Mutating a minibinder against the small subunit of nitrite reductase

The target, nitrite reductase (NADH) small subunit, or possibly one domain of it: MTDLIAEQTMVRVCTVADLEVERGRAALLGDEQVALFLLPDGTVYGVSNLDPYSGANVISRGIVGSRGDAPTVASPLHKQVFDLRTGVCLETQGKADAALRVWPVVVIGDDVHVDVSASATAGERGE

The starting 63-residue minibinder: MEVKYLEVVVVDKTKDKKEMLKKMDEELERVSKSKLGIEVIDIQAALNEDGEYVIFLRYTYLN

Here is the predicted structure of the unmutated complex.
Amino acid sequence: MTDLIAEQTMVRVCTVADLEVERGRAALLGDEQVALFLLPDGTVYGVSNLDPYSGANVISRGIVGSRGDAPTVASPLHKQVFDLRTGVCLETQGKADAALRVWPVVVIGDDVHVDVSASATAGERGE
Amino acid sequence: MEVKYLEVVVVDKTKDKKEMLKKMDEELERVSKSKLGIEVIDIQAALNEDGEYVIFLRYTYLN
């Protein structure tokens, strides 16, 4: 059977109450460090804690903001700005393009779930 | 799948690479002697925009 439907693996990480609005919180899911961001509208985003520009796992300490409709996080070290929905770096601060790996996050009741099977990293980005 | 909450804390920062390495070693020793019930995941240093090495400790609580 060569056309198997991809398995979806939802992992319960924490409660919404464990997160602070506009403050990142890191979690280790297996070998992956995922930074979770709760926004004022109740949406939770999950991105890699790895800052691709510094090589350090610090994105959870980044500064939440917005660019147009995009919720963003700025690196705490070099101030690159990443779109929390896609991981795309919107403001590279003069460096090459890079992106954060992103995971779908679903809030069910009071619980935050991450789809660990569906992570994505944006490829080449043309404007 | 195993899930652990991480604390990510700034230990210190310095412009001097030798001091950075010393501070990283001192922090690992301090934590290894503690009875706080924590597991160190990693310790890293990276340069910020001001040329300072910022030292980050990542840890989780045991149980």

The site had two parts. The binder's first strand and flanking loops lay along target residues R25 to G30, pairing backbone to backbone, with side chains reaching target V11, V13 and C14. Its other strands faced the target loops around G55 to R61 and L77 to K79.

All structures and binding effects here are computed estimates that experiments would have to confirm. Each round mutated the running best and was compared with it, and only improvements were carried forward.

1. Let's talk about K4->I with V8->T. The pair hurt predicted binding. On the binder's first strand, K4 had paired its backbone with target L28 and rested against it, while V8, on the second strand, had touched target R61. The variant could not be placed reliably, so the cause stayed unclear.

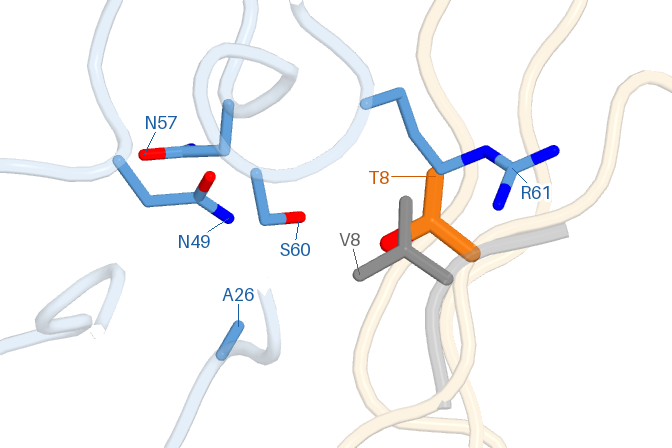
V8->T near target N57, S60 and R61, with the old side chain gray, the new one orange and target residues blue. These views use one predicted model apiece and draw its polar contacts as dashes; some don't hold up in repeat predictions, and the text doesn't count them.

2. The next variant carried Y5->L and V10->E, and the computed verdict was strongly stabilizing for binding. On the first strand, L5 kept the tyrosine's contacts with target C14, D18 and R25 but lost its hydrogen bond to the D18 backbone. Next door, the binder's L6 backbone gained a hydrogen bond to target R25. On the second strand, E10 grazed target R61, where valine had made no lasting contact. A smaller residue at 5 may have let the strand settle, though neither mutation was tested alone. This became the running best.

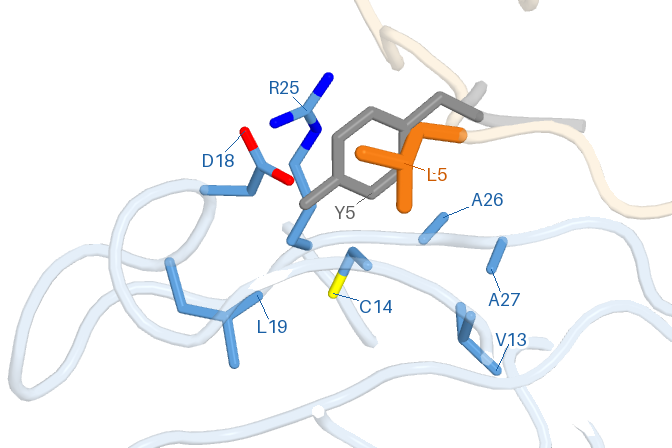
Y5->L among target C14, D18, R25 and A27.

3. Introduced into the binder, L6->N and V8->H gave a predicted affinity that was severely compromised. L6, in the loop after the first strand, had nestled against target A26, A27, L28 and Q33, and V8 had held target R61 through packing and a backbone hydrogen bond. No dependable bound model emerged. Polar asparagine plausibly suited that largely nonpolar patch poorly, but the histidine could also have been responsible.

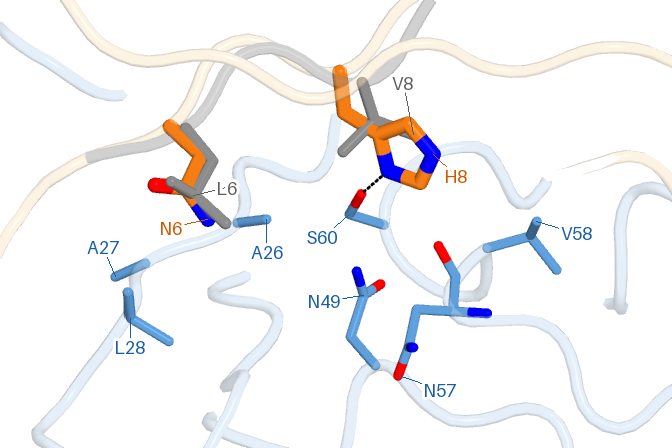
L6->N and V8->H with target A26, A27, L28, N57 and V58.

4. With K4->M and L5->E, modelled binding went down sharply. Binder K4 had leaned on target L28, and L5 on target C14, D18 and R25. The new contacts were too uncertain to read. A glutamate near target D18 might have brought like charges together, although its effect could not be separated from the methionine's.

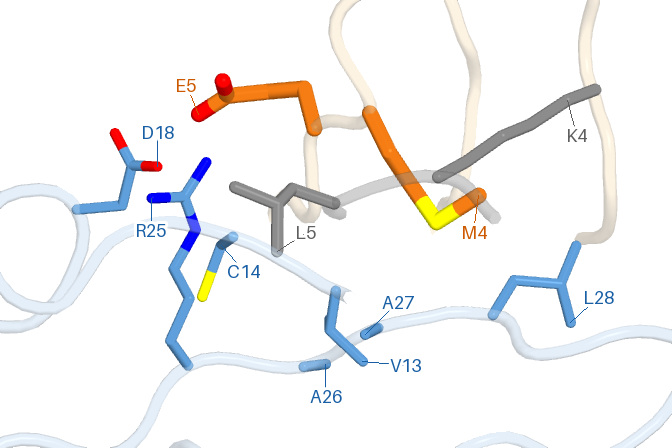
K4->M and L5->E, laid onto the earlier design's pose, beside target C14, D18, R25 and L28.

5. A quick pass on L5->M, F56->W and R58->L: they seemed to help predicted binding greatly. M5 kept target C14 and R25 and traded D18 for A27, a more natural partner for a nonpolar chain. On the fourth strand, the larger ring of W56 retained target V58 and L77 and also reached R61. Nearby, L58 gave up arginine's hydrogen bond to the target N57 backbone and only brushed Q33 and N57. Elsewhere, binder E49 gained a salt bridge to target K79, binder Q44 settled against target N57, and binder D42 lost a hydrogen bond to target Q33. Better packing may explain the gain, which belonged to the trio as a whole. All three entered the running best.

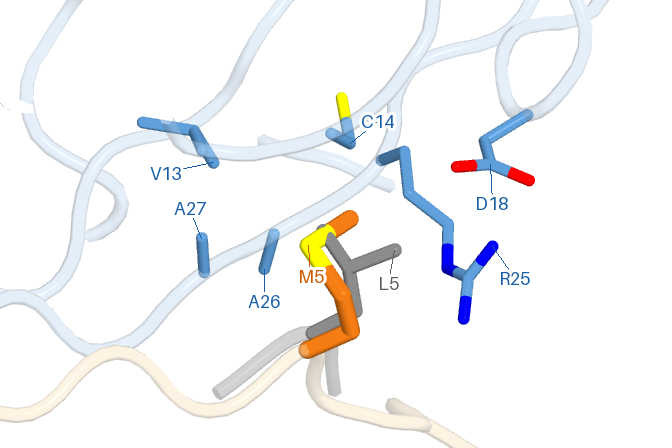
L5->M beside target C14, D18, R25 and A27.

6. In the L58->T variant, the computed interaction was strengthened. Threonine only skimmed target Q33 and no longer reached N57. Binder Q44 gained a hydrogen bond to the target G55 backbone while easing off its packing against N57, and binder L6 lost its backbone bond to target R25. A small polar residue may have suited this rim position better than leucine, though the contacts gave no clear explanation. T58 joined the running best.

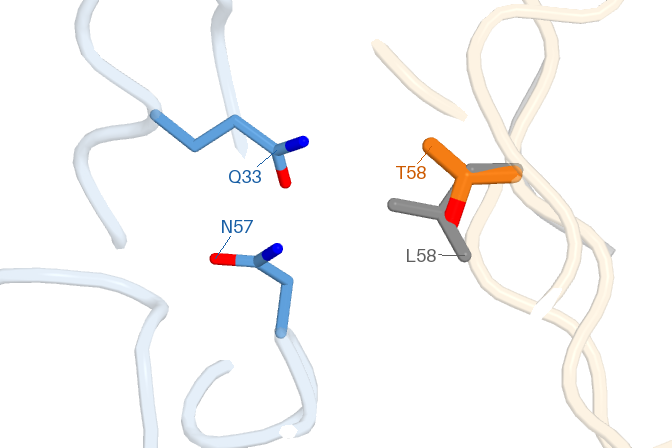
L58->T near target Q33 and N57.

7. Let's talk about L6->A. It hurt predicted binding. Alanine preserved the backbone pairing with target A26 and still touched A26 and L28, but fell short of A27 and Q33. Binder W56 also picked up target P76, and binder M1 lost target G30. As a lone mutation, this suggested that leucine's bulk mattered for filling the patch.

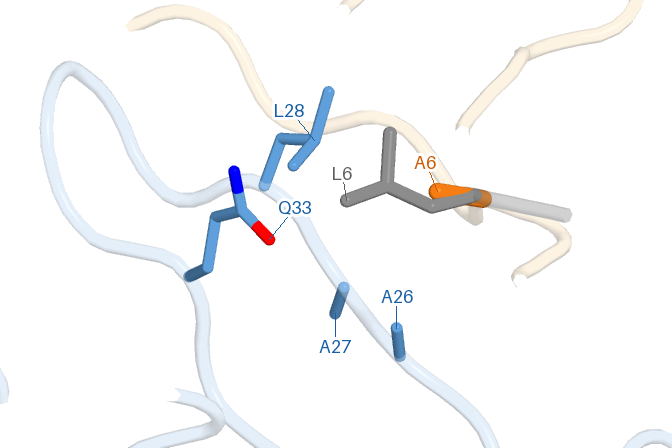
L6->A against target A26, A27, L28 and Q33.

8. The next variant carried M1->L, I41->V and Q44->H, and the computed verdict was strongly destabilizing for binding. At the binder's tip, L1 kept methionine's contacts with target V11, L29, G30 and V116. On the third strand, V41 lost a faint touch on target L28, while H44 stayed against target A56 but lost glutamine's hydrogen bonds to the G55 and N57 backbone. Those bonds were the likeliest cost, though this round did not isolate them.

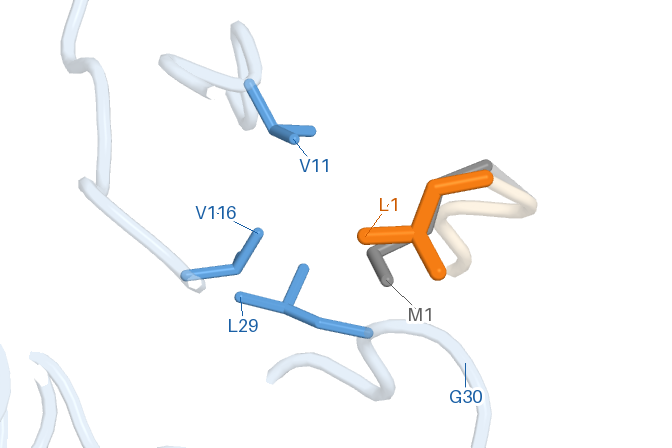
M1->L among target V11, L29, G30 and V116.

9. Introduced together, V3->L, L6->Y and D42->K left the expected affinity badly compromised. First-strand V3 had sat against target V13 and L29, L6 had filled its patch around target A27, and third-strand D42 had just reached target N57. Larger side chains at 3 and 6 may have crowded the strand pairing, but without a trustworthy bound structure that remained a guess.

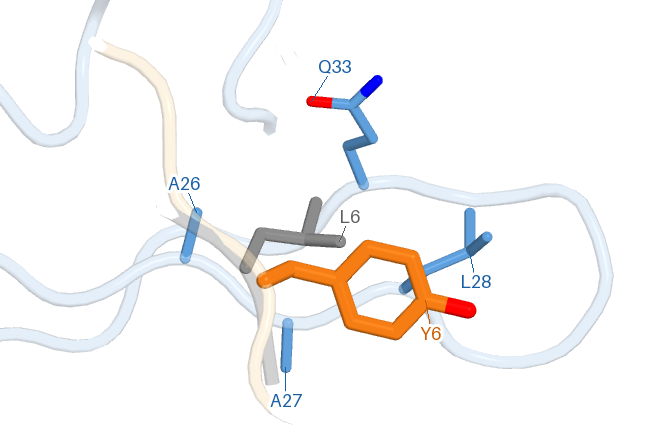
L6->Y, laid onto the earlier design's pose, with target A26, A27, L28 and Q33.

10. With L6->W, V9->R and N48->M, modelled binding went down steeply. Second-strand V9 had made only glancing contact with target R61, as had third-strand N48 with target L77 and H78. The variant's placement was uncertain. Since L6 had been the most engaged of the three, an oversized tryptophan was a reasonable but unproven suspect.

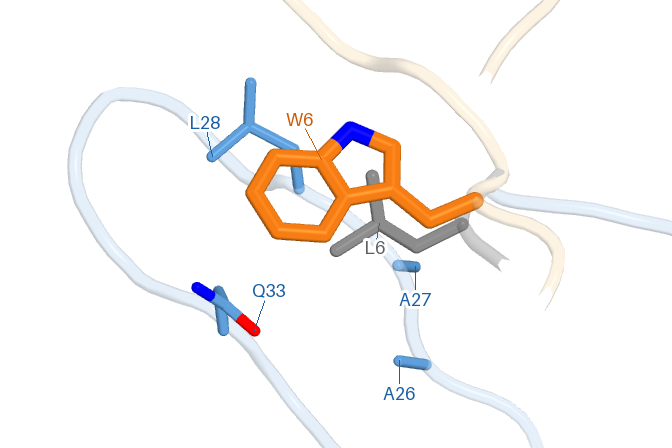
L6->W beside target A26, A27, L28 and Q33.

11. A quick pass on E2->D: it seemed binding-neutral in the prediction. This loop residue hydrogen-bonded to target G30 through its backbone both before and after, so side-chain length probably mattered little. E2 stayed.

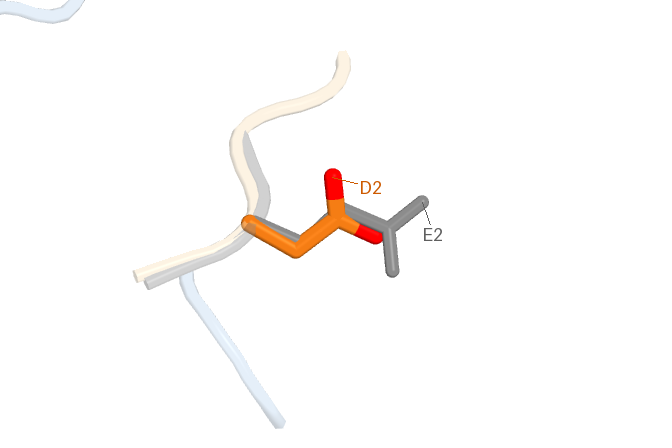
E2->D, with no target residue close enough to draw.

12. In the S32->T variant, the computed interaction was essentially preserved. The position lay on the binder's helix, where neither side chain made lasting contact with the target. S32 stayed.

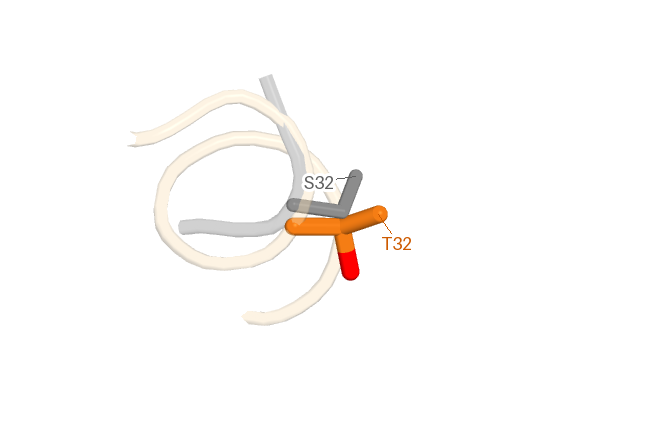
S32->T, with no target residue near enough to show.

13. Let's talk about E10->R. It left predicted binding about the same. Glutamate's light contact with target R61 disappeared, and arginine found no steady partner. Tolerance of a charge reversal suggested that round 2 had owed more to position 5. E10 stayed.

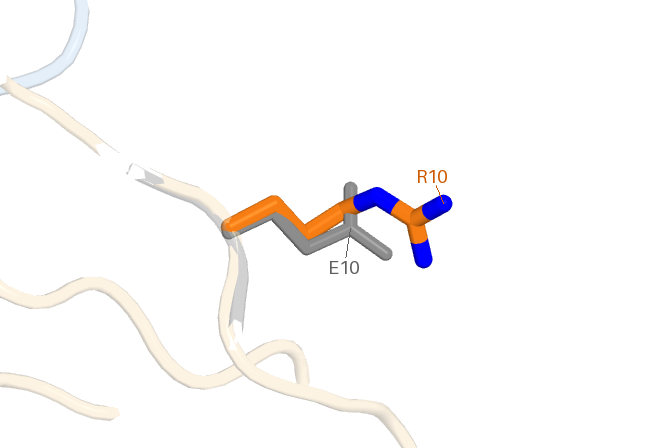
E10->R, with no target residue within drawing range.

14. The next variant carried K4->S, Q44->L and W56->I, and the computed verdict was destabilizing for binding. S4 kept the backbone bond to target L28 but lost the packing. L44 still touched target A56, but its nonpolar side chain could not hydrogen-bond to G55 or N57. I56 held target V58 while losing R61 and L77. Any of these losses could have contributed.

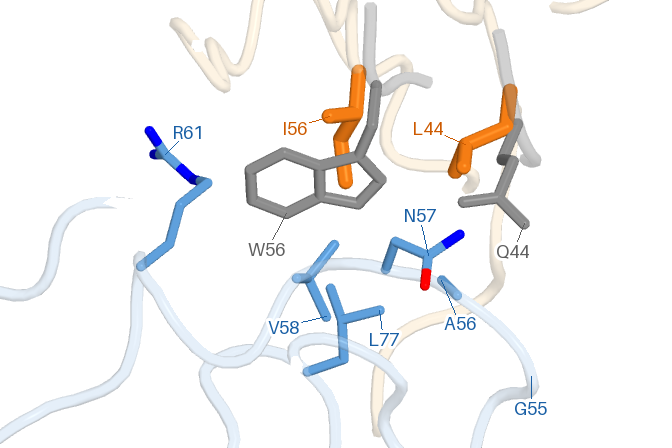
Q44->L and W56->I with target G55, A56, N57, V58, R61 and L77.

15. Introduced into the binder, M5->L, Q44->E and T58->H gave a predicted affinity that was compromised. L5 swapped target A27 back for D18. E44 hydrogen-bonded to target N57 but lost G55, perhaps because a carboxylate cannot donate to a backbone carbonyl. H58 lay against target N57 and bonded to its backbone, and binder L6 regained its bond to target R25. The added hydrogen bonds apparently did not offset the other changes.

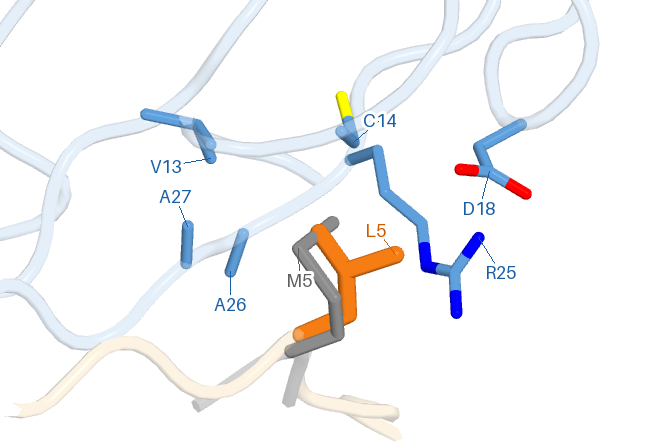
M5->L near target C14, D18, R25 and A27.

16. With Q44->I and W56->V, modelled binding went down. I44 kept target A56 but lost the bonds to the G55 and N57 backbone, and binder V56 reached target V58 but neither R61 nor L77. This echoed round 14 with K4 intact, so changing these two positions was enough to carry a cost, though their shares remained unknown.

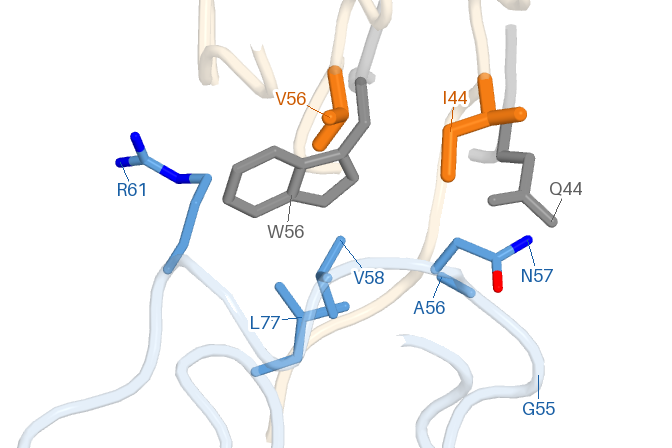
Q44->I and W56->V with target G55, A56, N57, V58, R61 and L77.

17. A quick pass on K4->S and L6->V: they seemed to hurt predicted binding. The backbone pairing survived, but S4 no longer rested on target L28, and V6 touched only target A26, letting go of A27, L28 and Q33. As in round 7, the pairing appeared to need side-chain packing to support it.

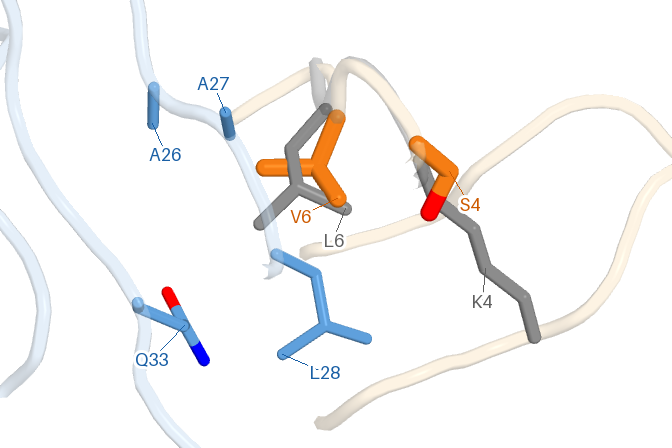
L6->V and K4->S beside target A26, A27, L28 and Q33.

The best design overall came from round 6 and was predicted to bind far better than the start. It carried Y5->M, V10->E, F56->W and R58->T.

Its sequence: MEVKMLEVVEVDKTKDKKEMLKKMDEELERVSKSKLGIEVIDIQAALNEDGEYVIWLTYTYLN

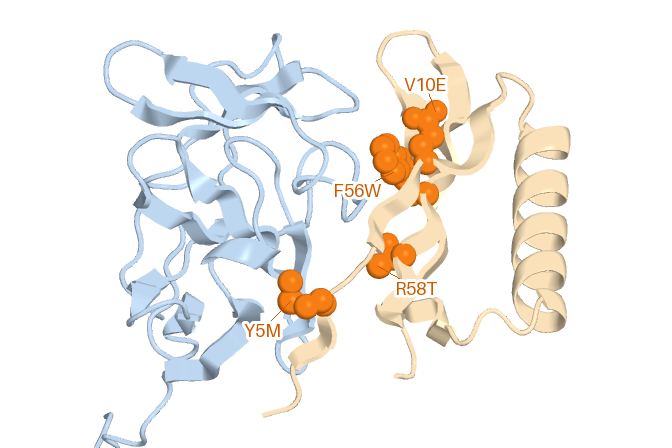
The final complex, with the target pale blue, the binder pale orange and side chains that differ from the start as orange spheres.

For this target, the predictions favored a binder edge whose backbone at positions 2, 4 and 6 paired with target G30, L28 and A26, supported by packing from M1, V3, the long K4 side chain and a flexible, nonpolar M5. Leucine at 6 had the clearest support: alanine alone was worse, and every combination that made it smaller, polar or aromatic also lost ground.

At the target loops, the predictions favored an amide at binder 44 to hydrogen-bond with the target backbone and a large aromatic at 56 to span target V58, R61 and L77, though both were only tested in combinations. At binder 58, small, polar threonine beat leucine. The binder's E7 and E49 formed salt bridges with target R25 and K79 but were never varied, while positions 2, 10 and 32 tolerated the single swaps tried. The patterns to avoid, as far as the predictions went, were resizing L6, putting an acid at 5, replacing Q44 and shrinking W56.